User: What chemical problem does this site on the methylated-DNA--[protein]-cysteine S-methyltransferase from Corynebacterium pose?

Target: MPAVTNASVLSTRFGEITVVTQGNRVVRVVLPGHDAPLAAPSDASERAATHIAQYLSHSRTQWNLDIAVPAGTPFQLAVWRALTAIPFGETRTYGQIAEAIGHPRAARAVGTACALNPVPLLVPCHRVVPAGGGVGNYAGGTAMKAALLGMEREVIAHAS

Starting binder: MKISEKEFEDLHIEFEDAVMQYIEDGSVSKEKVLKLKDRVSEQLSLGGAKPYRNYFEKMLKLFKKHN

Model: A binder must cover greasy side chains, such as target F75 and L116, while accommodating polar neighbors, such as target Q76 and R108. All structures and binding verdicts here come from computation, not experiment.

User: The starting binder is our reference. Its E16, in helix 1, only grazes target A109. What does E16M do?

Model: It is predicted to be highly damaging. The variant has no reliable placement, and the old contact is too slight to explain why.

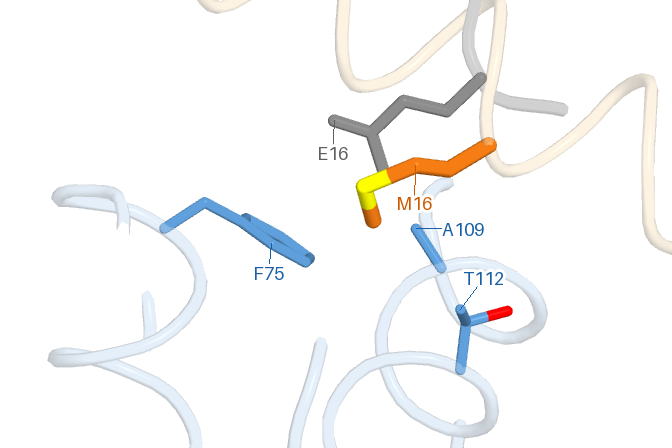
E16M near target F75, A109 and T112, with the old side chain gray, the new one orange and the target blue. Each close-up shows one of several predicted models, with close polar atoms joined by dashes; the text goes by what most predictions agree on, which may be fewer bonds.

User: And D17A+Y55F+K64E? Binder D17 rests against target R108, Y55 in helix 3 meets target T73, Q76 and L116, and K64 has no lasting contact.

Model: This scores below the reference, with uncertain docking. Losing the acid beside the arginine may matter, but the mutations cannot be separated.

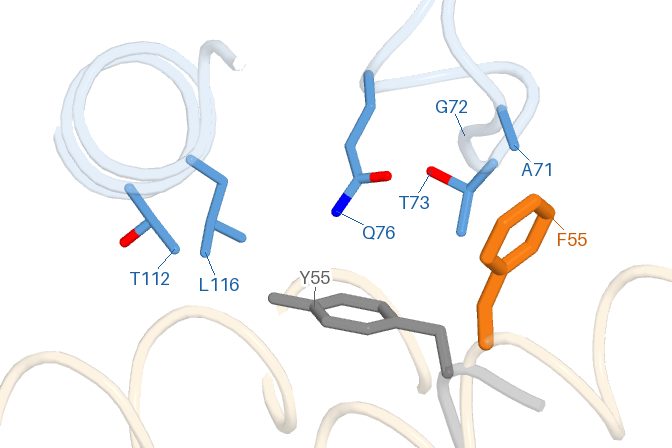
Y55F with target T73, Q76 and L116.

User: Binder K6 hydrogen-bonds to the target G102 backbone, and E9 to the target F75 backbone and H103. What about K6E+E9Q+Y55R, which also replaces that tyrosine?

Model: The combination is predicted to be strongly deleterious, and no clear binding mode emerges. Every mutation alters charge at the interface, so any could be responsible.

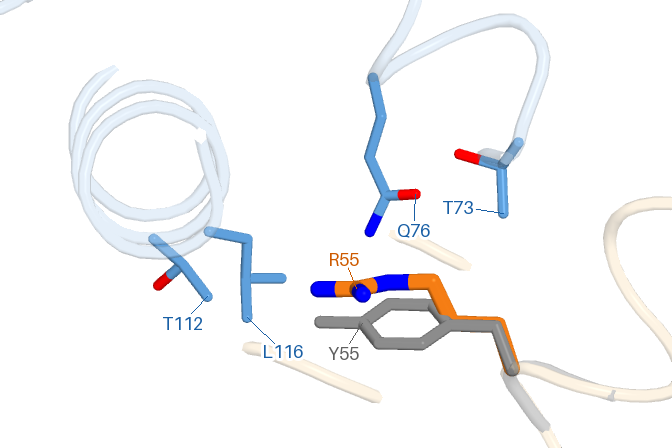
Y55R overlaid on the reference pose, near target T73, Q76 and L116.

User: What if D17S alone changes the aspartate beside target R108?

Model: The predicted effect is damaging, and the pose is doubtful. This arrangement may depend on a negative charge near the arginine.

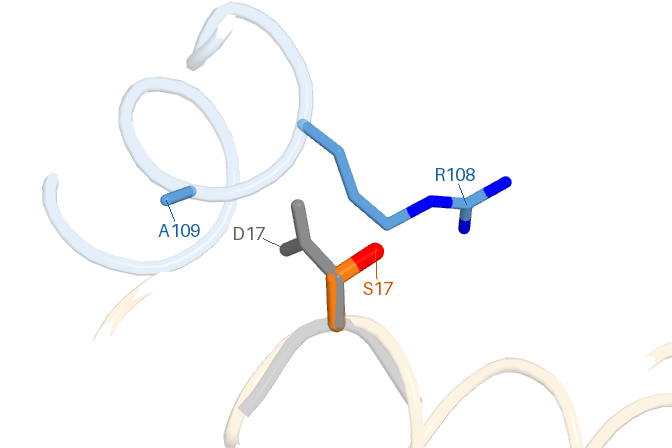
D17S overlaid on the reference pose, near target R108 and A109.

User: Binder L62, in helix 3, has no consistent target partner. How does L62Y fare?

Model: It scores below the reference and fails to settle on the target. The contacts offer no explanation.

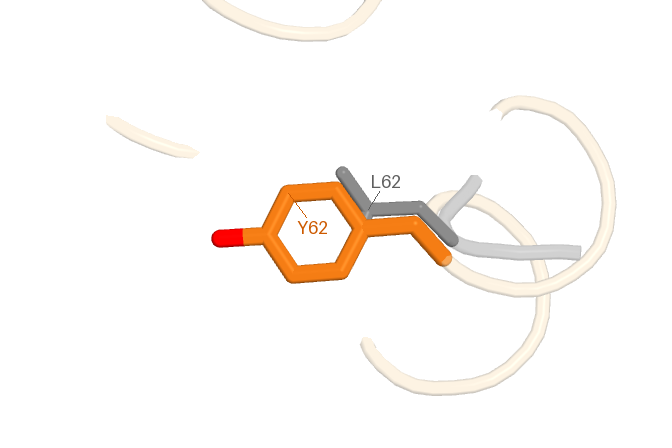
L62Y, with no target residue close enough to draw.

User: Binder M20, in helix 1, also lacks a steady partner. M20Q?

Model: That is predicted to be deleterious, with an unresolved binding mode. A polar amide might suit this face less well than methionine, though no lost contact shows it.

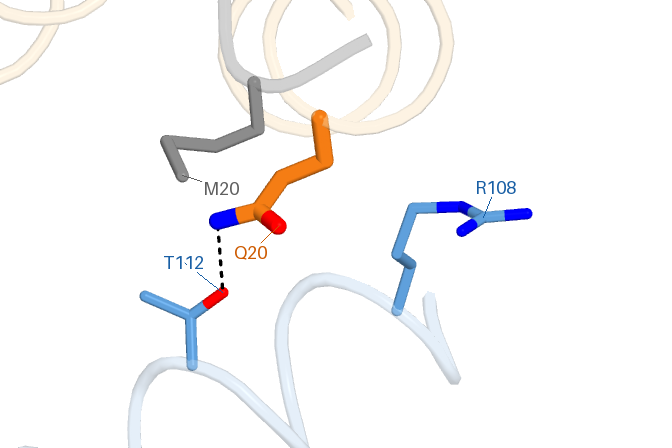
M20Q near target R108 and T112.

User: What about E9Y, replacing the glutamate that lies against target F75 and H103 and hydrogen-bonds to both?

Model: It scores far below the reference, without a dependable pose. A bulky ring probably cannot reproduce the carboxylate's hydrogen bonds.

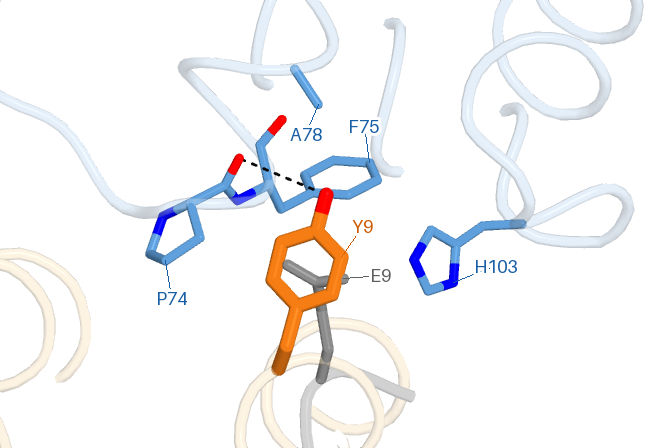
E9Y among target P74, F75 and H103.

User: Consider E16M+Y55Q+L62Y. Binder E16 brushes target A109, Y55 touches target T73, Q76 and L116, and L62 has no regular partner.

Model: Together they are predicted to be highly advantageous, and this becomes the reference. Binder Q55 stays against target T73 and Q76 and hydrogen-bonds to the latter. M16 lightly touches target Q76, T112 and L116, while Y62 has no steady contact.

Elsewhere, binder D17 gains target A109 and a hydrogen bond to T112, and binder M20 reaches that threonine too. Binder K6 loses its bond to target G102, and E9 its bond to target H103. Since E16M and L62Y each score poorly alone, Y55Q or cooperation among the mutations may explain the gain, but neither is isolated.

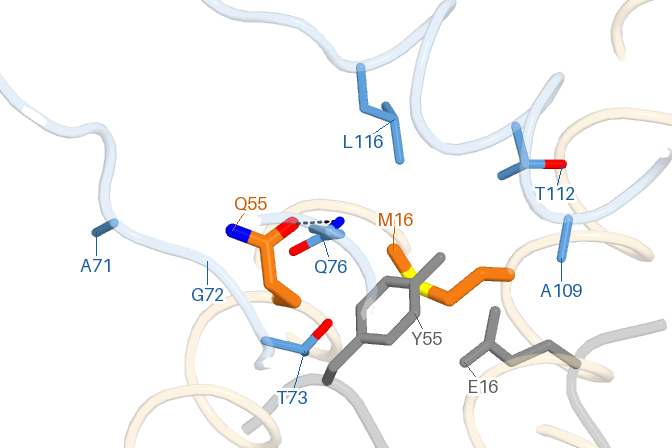
Y55Q and E16M with target T73, Q76, A109, T112 and L116.

User: Binder Y52, in helix 3, lies against target T73 and P74. What does Y52R do?

Model: The prediction is strongly deleterious, leaving the placement uncertain. A flexible cation is probably a poor substitute for an aromatic face against proline.

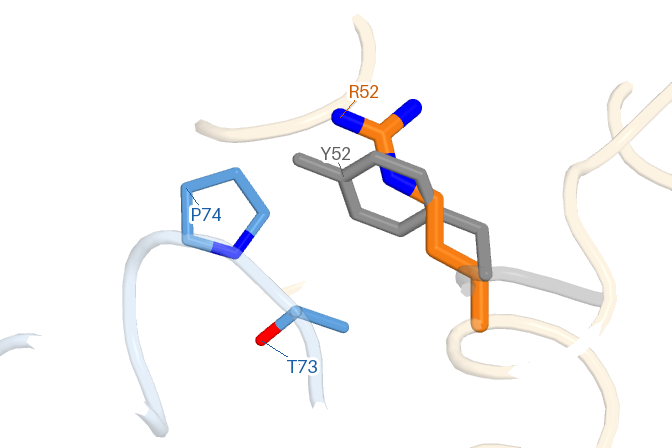
Y52R beside target T73 and P74.

User: Binder D17 now touches target R108 and A109 and hydrogen-bonds to T112. D17F?

Model: It scores far below the reference, with no convincing pose. Phenylalanine cannot make that bond and may crowd the target helix.

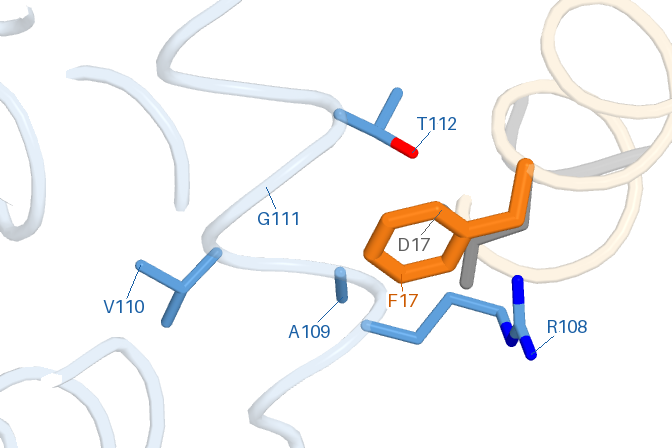
D17F overlaid on the reference pose, near target R108, A109 and T112.

User: Q55N shortens the amide that meets target T73 and hydrogen-bonds to Q76. How does it compare?

Model: It is predicted to be very damaging, and the docking becomes unreliable. With one methylene fewer, the amide may fall short of its partner.

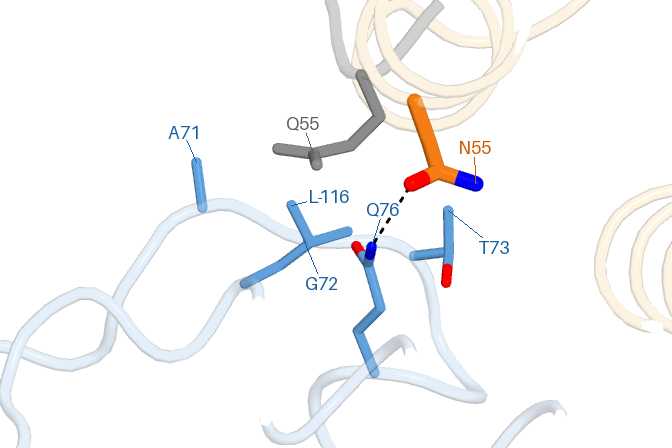
Q55N near target T73 and Q76.

User: And D17E, lengthening the acid beside target R108, A109 and T112?

Model: This scores far below the reference. Binder E17 contacts target A106 and R108 and hydrogen-bonds to the backbone of A107, R108 and A109. Binder I13 and M16 gain contacts, but M20 loses target T112, E24 its bond to target N137, and Q55 its contact with target T73. The extra length seems to shift the binder, costing more than the new bonds repay.

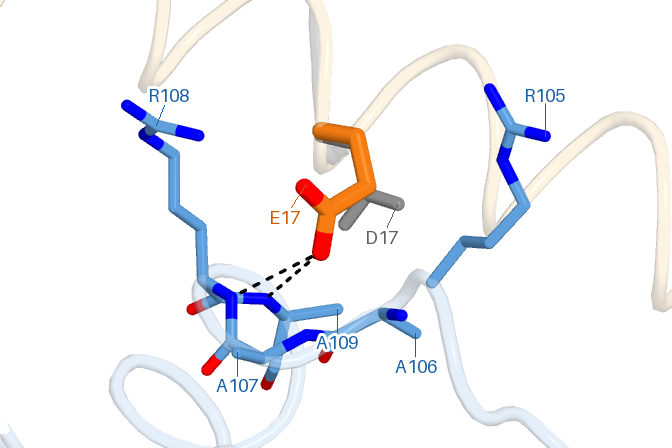
D17E with target A106 through A109, the old binder overlaid on the new pose.

User: What about Y52Q, at the ring covering target T73 and P74?

Model: A large drop is predicted, with no settled pose. Both a neutral and a charged replacement are now deleterious in the models, suggesting that the ring matters.

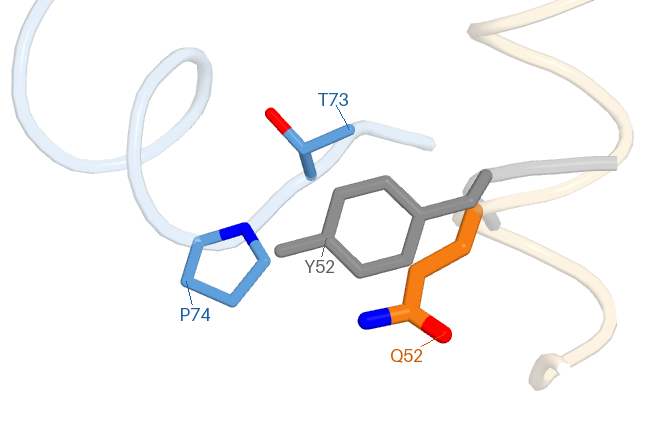
Y52Q beside target T73 and P74.

User: Take E9S+Q21I+M59A. Binder E9 now skims target F75 and H103, Q21 hydrogen-bonds to target R108, and M59 touches target L116.

Model: The variant scores below the reference. Binder S9 and A59 have no lasting contacts, and I21 touches target R108 without the hydrogen bond. Binder Q55 gains a bond to the target A71 backbone, apparently too little to offset these losses, whose shares are unknown.

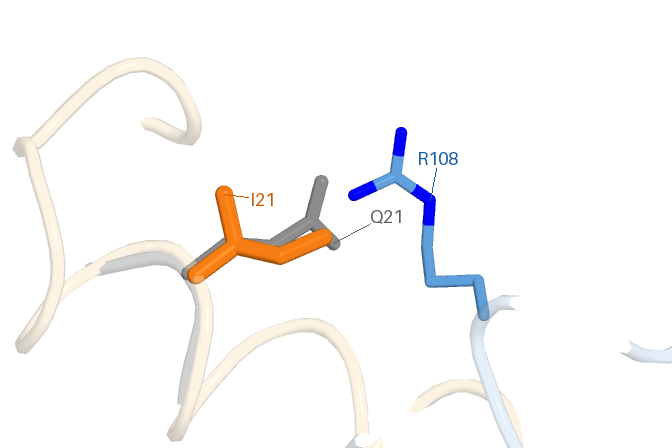
Q21I beside target R108.

User: Q55G removes the side chain facing target T73 and Q76. What follows?

Model: It is predicted to be severely damaging, with no trustworthy placement. Glycine gives up the packing and hydrogen bond, and may loosen the helix.

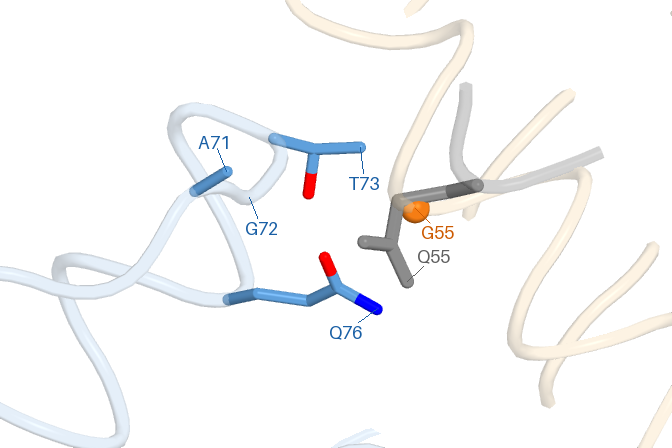
Q55G near target A71, G72, T73 and Q76.

User: And D17E+M20E+Q55W? Binder D17 and M20 both meet target T112, and Q55 bonds to target Q76.

Model: That scores far below the reference, and its pose is unclear. D17E is already costly alone, so the added acid and bulky indole cannot be judged individually.

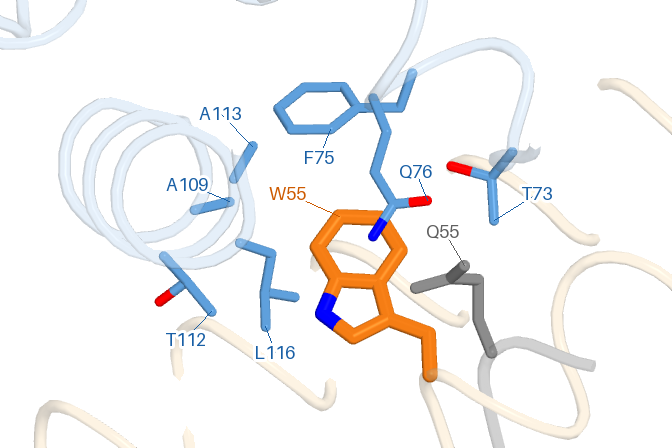
Q55W among target T73, Q76, T112 and L116.

User: Binder M59, in helix 3, leans on target L116. What does M59V do?

Model: It is predicted to be strongly beneficial and becomes the reference. Binder V59 keeps the leucine contact, M16 gains target F75 and A109, and E9 gains target P74. Hydrogen bonds from binder D17 to target T112 and from E24 to target N137 disappear. A compact hydrophobe may let the helices seat more closely.

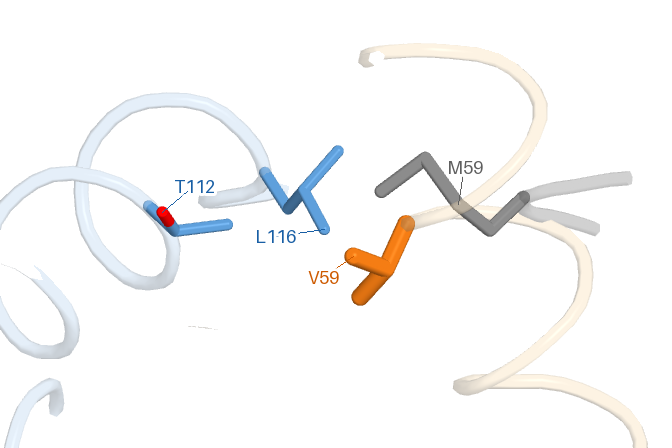
M59V with target T112 and L116.

User: How about I13Q+D25V+Y62F? Binder I13 contacts target F75 and H103, loop residue D25 forms a salt bridge with target R108, and Y62 now lies on target T112, A115 and L116.

Model: The set is predicted to be highly deleterious, with no well-defined pose. It makes a greasy contact polar and removes both a charge and a hydroxyl, and any of these could contribute.

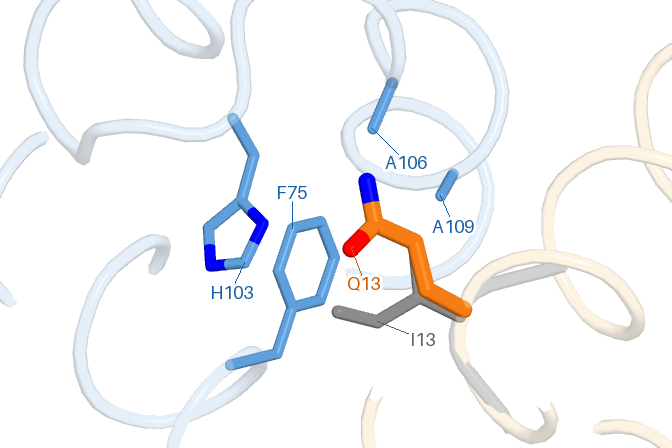
I13Q overlaid on the reference pose, near target F75 and H103.

User: What does D17S do in this reference, where the aspartate touches target R108 and A109 and hydrogen-bonds to their backbone?

Model: It is predicted to be neutral, and the reference stays. Binder S17 keeps a hydrogen bond to the target A109 backbone. Unlike in the starting binder, a small hydroxyl seems sufficient, perhaps because the surrounding interface now holds the pose.

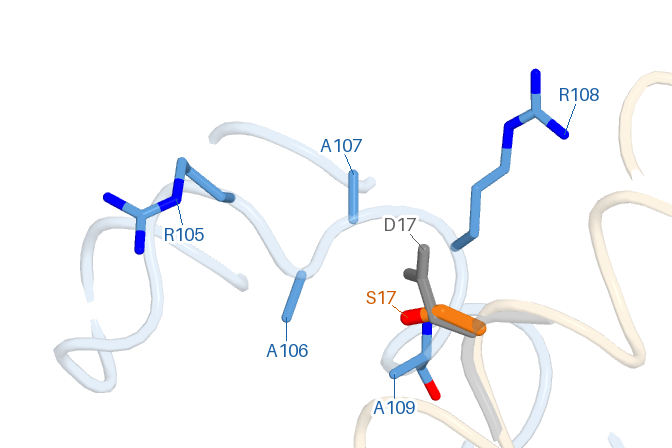
D17S near target R108 and A109.

User: Which design is best overall?

Model: The one carrying E16M+Y55Q+M59V+L62Y, which scores far above the start and has a confidently predicted interface.

Final binder: MKISEKEFEDLHIEFMDAVMQYIEDGSVSKEKVLKLKDRVSEQLSLGGAKPYRNQFEKVLKYFKKHN

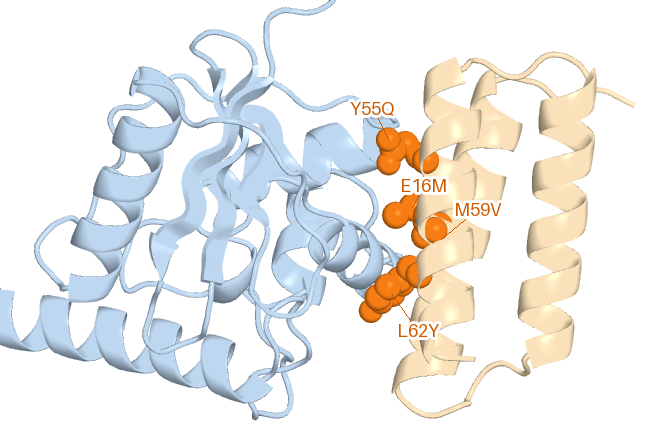
The final complex, with the target pale blue, the binder pale orange and the mutated side chains as orange spheres.

User: So what does this target want from a binder?

Model: The predictions favor hydrophobic packing edged by polar groups of the right length. On binder helix 1, I13 covers target F75 and H103, M16 fits among target F75, A109 and T112, and M20 also meets target T112. Binder position 17 suits a short hydrogen-bonding side chain near the target A109 backbone, while binder E24 and D25 form salt bridges with target R108.

On helix 3, the models favor aromatic Y52 against target P74, glutamine at 55 bonding to target Q76 and the A71 backbone, and compact V59 against target L116. Binder Y62 covers target T112, A115 and L116, though it and M16 are favored only in combination with Q55. The predictions argue against long or bulky residues at binder position 17, losing the ring at 52, and shortening the glutamine at 55.